Antibody replacements against a ribonuclease P protein

The target is the ribonuclease P protein component from an unclassified Salinibacterium: MRRGRRFTAPHCVVHIVNNERSQSVRFGFIVSKAVGNAVVRNRVRRRLRAAAAQLLPHVQSNVDIVVRALAGSEQAACTTLQAEIAEGIDRIVVKV

The starting antibody Fv, with its heavy chain (HC) and light chain (LC) each numbered sequentially: VH: QVQLVQSEAEVKKPGSSVKVSCKASGGLTFLFGISWVRQAPGQGLEWMGGIRPVSGRINYAQKFQGRVTITADKSTSTAYMELSSLRSEDTAVYYCARDDNSLFRRPHNRFAYWGQGTLVTVSS VL: DIQMTQSPSSLSASVGDRVTITCRASQSVSNYLNWYQQKPGKAPKLLIYAASNLQSGVPSRFSGSGSGTDFTLTISSLQPEDFATYYCQQSSSLDFTFGQGTKVEIK

All structures and outcomes here are computed predictions, untested by experiment.

1. Problem: HC F32 rests against target H58. Would you keep the F32H variant or drop it? Solution: Drop it; predicted binding suffers. No reliable bound arrangement emerges, so the reason is uncertain, but a smaller, more polar ring may pack less well.

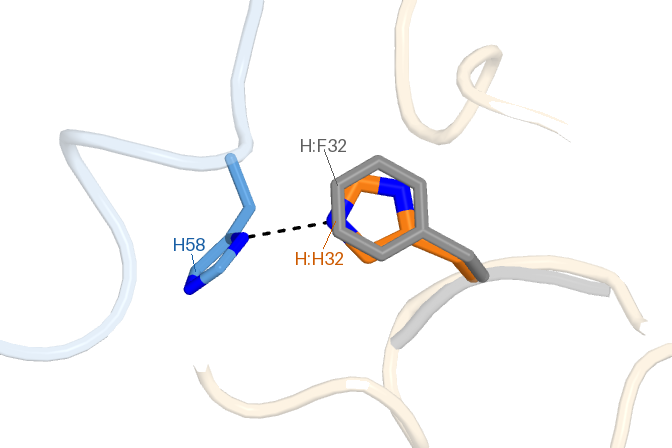
HC F32H beside target H58, with the old side chain gray, the new one orange and target residues blue. Here and below, any dashes link polar atoms that lie close in one sampled model; the text follows the consensus of the predictions, so the two can differ.

2. Problem: HC R57 hydrogen-bonds to the backbone of target V94. Would R57Y tighten or loosen the modelled grip? Solution: Loosen it, the prediction says. The antibody cannot be placed with confidence; tyrosine probably cannot reproduce arginine's flexible reach to the backbone.

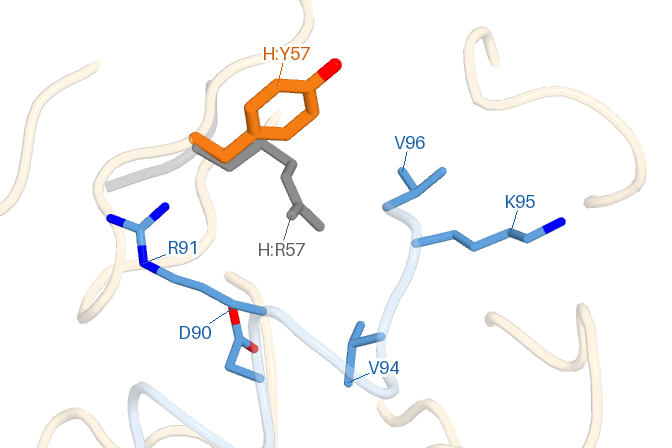
HC R57Y, overlaid on the earlier pose, near target D90, R91 and V94.

3. Problem: HC F104, in CDR-H3, lies against target Q60 and S61. Does the F104S variant still hold on as well? Solution: Yes, and predicted binding is even better, making this the best design so far. Serine still touches target Q60, while HC L103 gains target D90 and HC R105 pairs backbones with target K95. Removing bulk may let the loop settle closer.

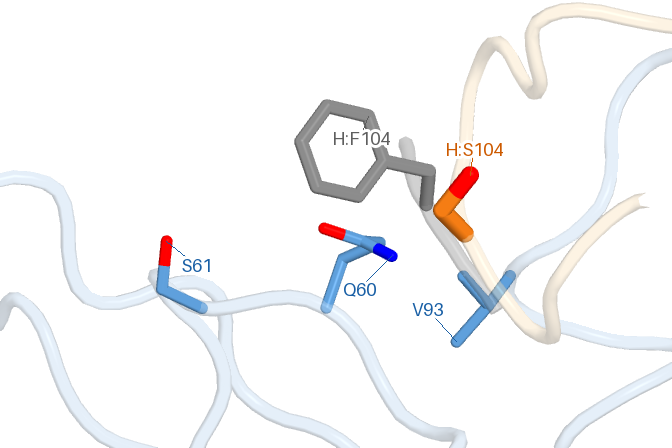
HC F104S with target Q60, S61 and V93.

4. Problem: HC S102 touches and hydrogen-bonds to target Q60. Could S102Y cost the binder some grip? Solution: Yes, the computed grip loosens. Tyrosine contacts target H58 and Q60 without that hydrogen bond, and HC R105 loses its backbone bond to target K95. Despite added packing elsewhere, the large ring probably displaces the loop.

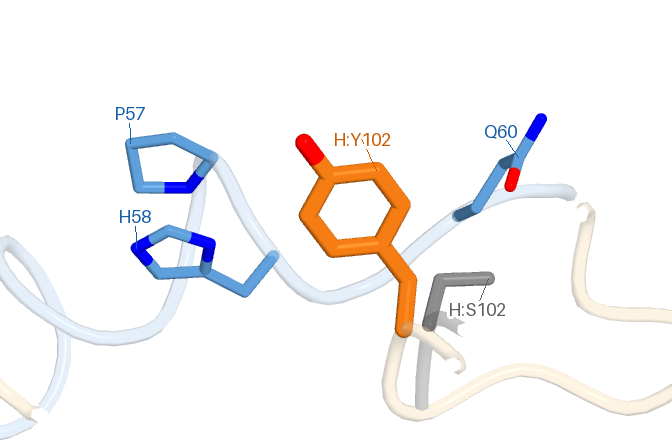
HC S102Y with target P57, H58 and Q60.

5. Problem: HC R52, in CDR-H2, forms a salt bridge with target D90 and touches target V94. Would you keep R52K or drop it? Solution: Drop it; binding is expected to suffer. Lysine retains the bridge but misses target V94, and LC L94 loses target V96. Arginine's shape seems to matter alongside its charge.

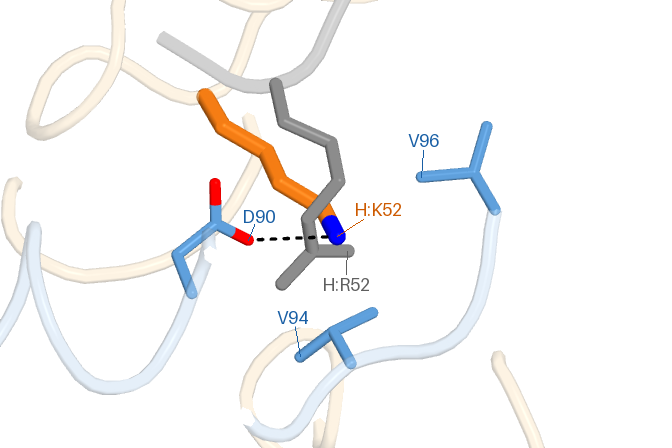
HC R52K with target D90, V94 and V96.

6. Problem: In the best design so far, HC R57 hydrogen-bonds to the target backbone at D90, R91 and V94. Would R57M tighten or loosen the grip? Solution: Loosen it greatly, in the prediction. No dependable pose results, plausibly because methionine offers length but no side-chain hydrogen-bond donors.

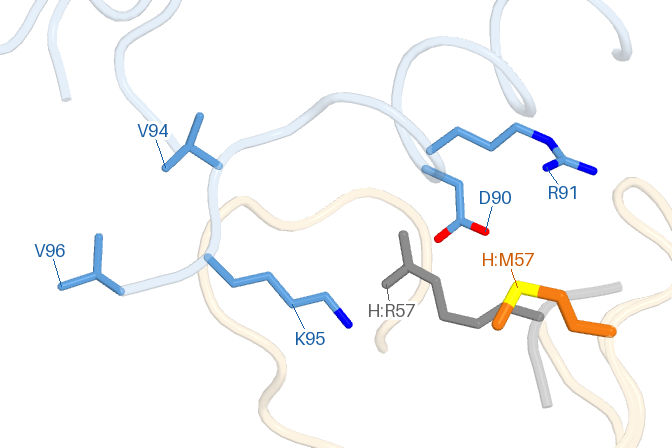
HC R57M with target D90, R91 and V94.

7. Problem: HC L31 touches target H58, HC S102 hydrogen-bonds to target Q60, and HC R106 has no lasting contact. Does a variant with L31I, S102G and R106N still hold on as well? Solution: Yes, it is predicted to hold even better, and all three carry forward. HC I31 contacts target L55 and H58, while HC G102 and N106 only graze the target. HC F30 gains target A83, and HC R105 shifts its backbone bond from target K95 to Q60. Better hydrophobic fit and a more flexible loop may help, but no single replacement can be credited.

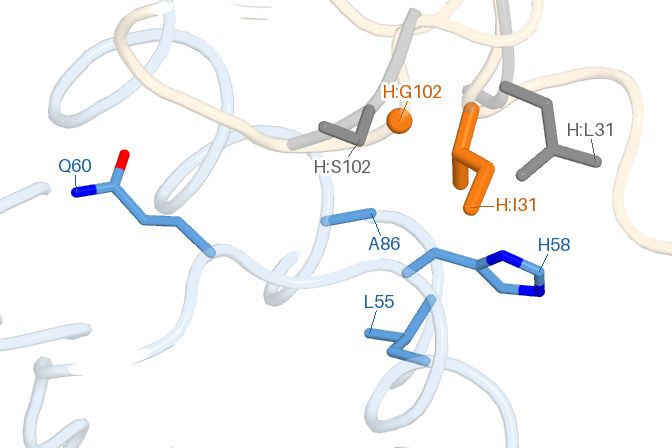
HC L31I and S102G with target L55, H58 and Q60.

8. Problem: HC F30 contacts target A83 and A86, HC I31 contacts target L55 and H58, and HC S55 hydrogen-bonds to target D90 and R91. Could F30R, I31V and S55D together cost some grip? Solution: Yes, the modelled grip loosens sharply, leaving no trustworthy pose. Aspartate may repel target D90, though lost hydrophobic packing could also contribute.

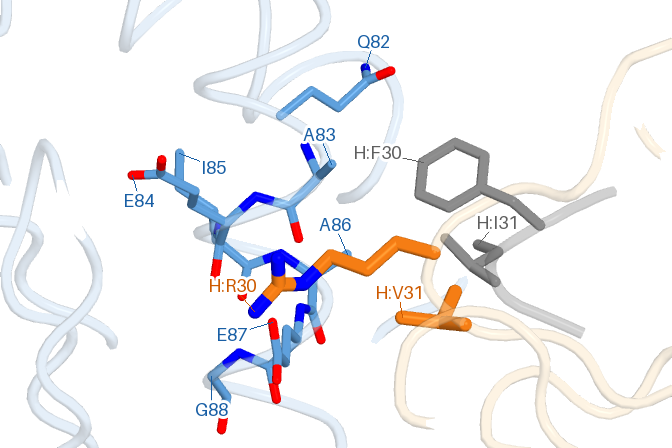
HC F30R and I31V, overlaid on the earlier pose, near target A83, A86 and E87.

9. Problem: HC I58, in CDR-H2, makes no persistent target contact. Would you keep I58T or drop it? Solution: Keep it; predicted binding improves. Threonine also stays off the target, but neighboring HC R57 gains packing and a hydrogen bond to the backbone at target D90, while CDR-H3 loses backbone bonds to target Q60. The benefit is probably indirect, through loop positioning.

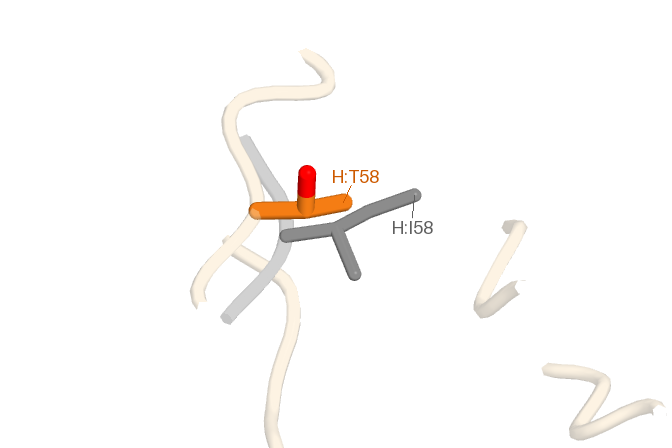
HC I58T, with no target residue near enough to draw.

10. Problem: HC H108, in CDR-H3, has no stable partner on the target. Would H108P tighten or loosen the grip? Solution: Tighten it, as computed, so it joins the best design so far. Proline has no steady contact either, but HC L103 and R105 regain backbone bonds to target Q60. Its rigid ring may favor a suitable loop shape.

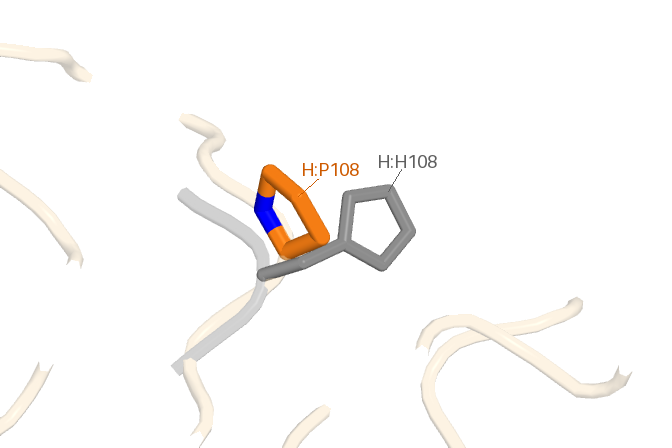
HC H108P, with no target residue in drawing range.

11. Problem: HC R52 bridges to target D90, HC V54 touches target A86, E87 and D90, and HC L103 nestles against target V59, A86, I89 and D90. Does a variant with R52Y, V54M and L103N still hold on as well? Solution: No, its predicted hold is far weaker and its placement uncertain. Losing both a positive charge and a hydrophobic anchor is a plausible cause, though the replacements cannot be separated.

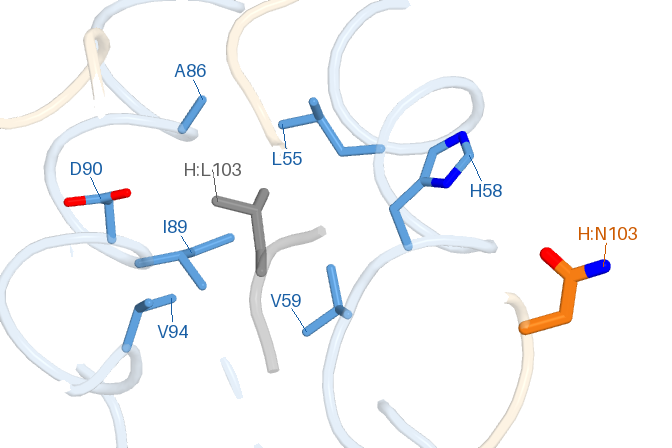
HC L103N, overlaid on the earlier pose, among target V59, A86, I89 and D90.

12. Problem: HC S104 hydrogen-bonds to the backbone of target Q60. Could S104W cost some grip? Solution: Yes, the predicted grip loosens greatly. Tryptophan touches target V59, Q60 and V93 and hydrogen-bonds to Q60, but HC L103 loses target V59 and D90. Like the original phenylalanine, a bulky ring seems to keep the neighboring leucine from seating fully.

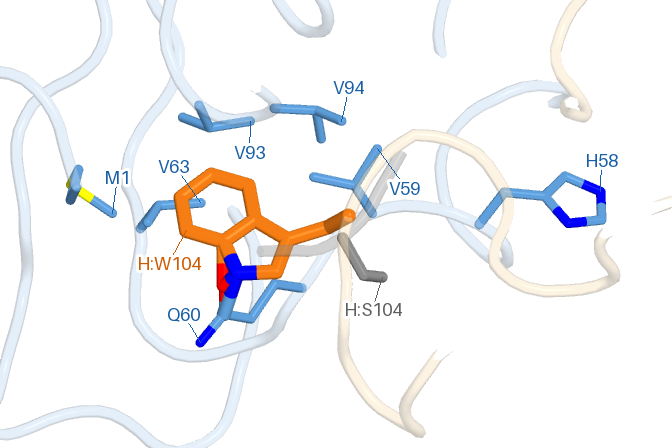
HC S104W with target V59, Q60 and V93.

13. Problem: HC N106 now hydrogen-bonds to target K95. Would you keep N106Y or drop it? Solution: Drop it; computed binding suffers badly. Tyrosine merely brushes target Q60, and both the hydrogen bond and HC R105's packing against target K95 disappear. A compact polar side chain apparently fits better.

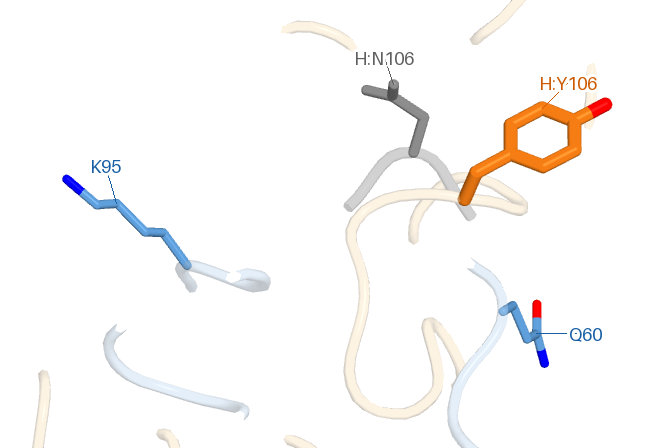
HC N106Y with target Q60 and K95.

14. Problem: HC R57 bonds to the target backbone at D90 and V94, forms a salt bridge with D90 and touches V96, but lies near positively charged target R91. Would R57S tighten or loosen the grip? Solution: Loosen it markedly, the prediction says. Serine makes no lasting contact, and HC R52 and L103 lose contacts too. Arginine's bonds likely outweigh any repulsion.

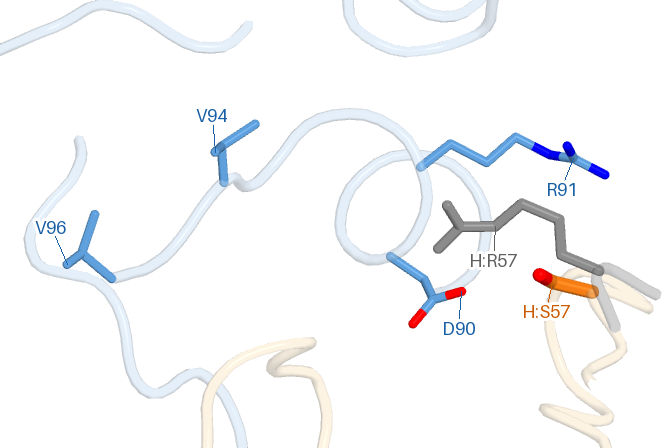
HC R57S with target D90, R91, V94 and V96.

15. Problem: HC F30 leans on A83 in a target helix. Does the F30Y variant still hold on as well? Solution: No, it is predicted to hold far less well. Without a reliable pose, contacts cannot explain this; the added hydroxyl may be poorly accommodated against a nonpolar patch.

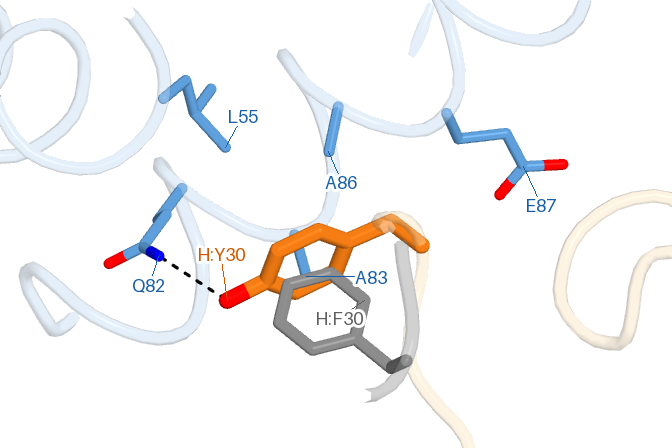
HC F30Y with target Q82, A83 and A86.

16. Problem: HC L28 touches target Q54, HC L103 sits against target V59, A86, I89 and D90, and HC R105 lies along target V93 and K95. Could L28I, L103R and R105F together cost some grip? Solution: Yes, the modelled grip loosens severely, with no convincing bound arrangement. Placing a charge in leucine's largely hydrophobic site is one suspect, but it is not tested alone.

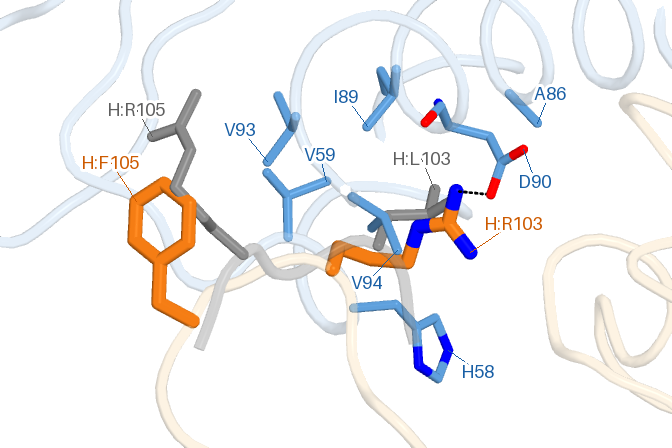
HC L103R and R105F with target V59, I89, D90 and V93.

17. Problem: HC F32 touches target H58, HC R105 contacts target Q60, V93 and K95, and HC P108 has no steady partner. Would you keep a variant with F32Y, R105Y and P108N or drop it? Solution: Drop it; predicted binding suffers. HC Y32 adds a hydrogen bond to target H58, but HC Y105 makes only a backbone bond to target S61, and HC N106 loses target K95. The CDR-H3 losses may outweigh the gain, though the blame cannot be divided.

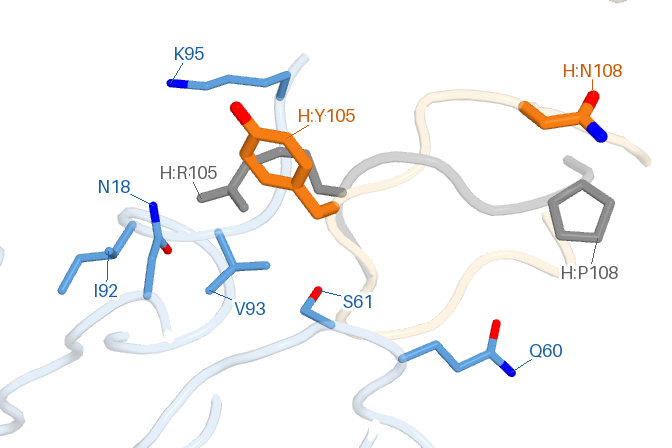
HC R105Y and P108N with target Q60, S61, V93 and K95.

18. Problem: HC G102 lightly brushes target H58 and V94. Would G102D tighten or loosen the grip? Solution: Loosen it greatly, as computed, leaving the pose unresolved. Taken with the tyrosine variant, this suggests the position suits something small and uncharged.

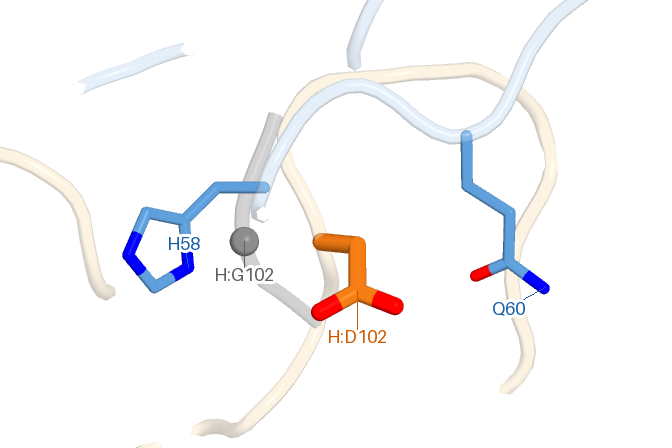
HC G102D with target H58 and Q60.

The best design overall carries HC L31I, I58T, S102G, F104S, R106N and H108P. It is predicted to bind far better than the starting antibody, with a confidently modelled interface.

Its sequence: VH: QVQLVQSEAEVKKPGSSVKVSCKASGGLTFIFGISWVRQAPGQGLEWMGGIRPVSGRTNYAQKFQGRVTITADKSTSTAYMELSSLRSEDTAVYYCARDDNGLSRNPPNRFAYWGQGTLVTVSS VL: DIQMTQSPSSLSASVGDRVTITCRASQSVSNYLNWYQQKPGKAPKLLIYAASNLQSGVPSRFSGSGSGTDFTLTISSLQPEDFATYYCQQSSSLDFTFGQGTKVEIK

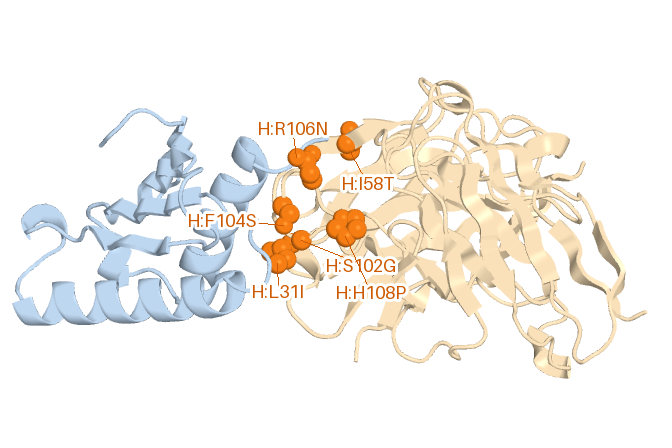
The final complex, with the target pale blue, the binder pale orange and side chains that differ from the start as orange spheres.

The predictions favor a binder that surrounds target D90 with polar partners: arginines at HC 52 and 57 for salt bridges, and serine at HC 55 for a hydrogen bond. HC R57 also holds the target backbone, while framework HC K74 pairs with target E87.

They also favor hydrophobic side chains against the target's helices and the loop around H58. HC L103 meets target V59, A86 and I89, HC V54 meets target A86 and E87, and HC F30, I31 and F32 cover target A83, L55 and H58. CDR-H3 bonds through its backbone to target H58 and Q60, and fares best with small, neutral residues at HC 102 and 104. HC R105, HC N106 and LC L94 engage the target's tail around K95, while HC T58 and P108 appear to help indirectly.

The predictions argue against replacing either CDR-H2 arginine, making HC 30 or 32 more polar, placing aromatic rings at HC 102, 104 or 106, or putting aspartate at HC 102. Polar replacements at HC 103 and aspartate at HC 55 also look risky, though they appear only in combinations.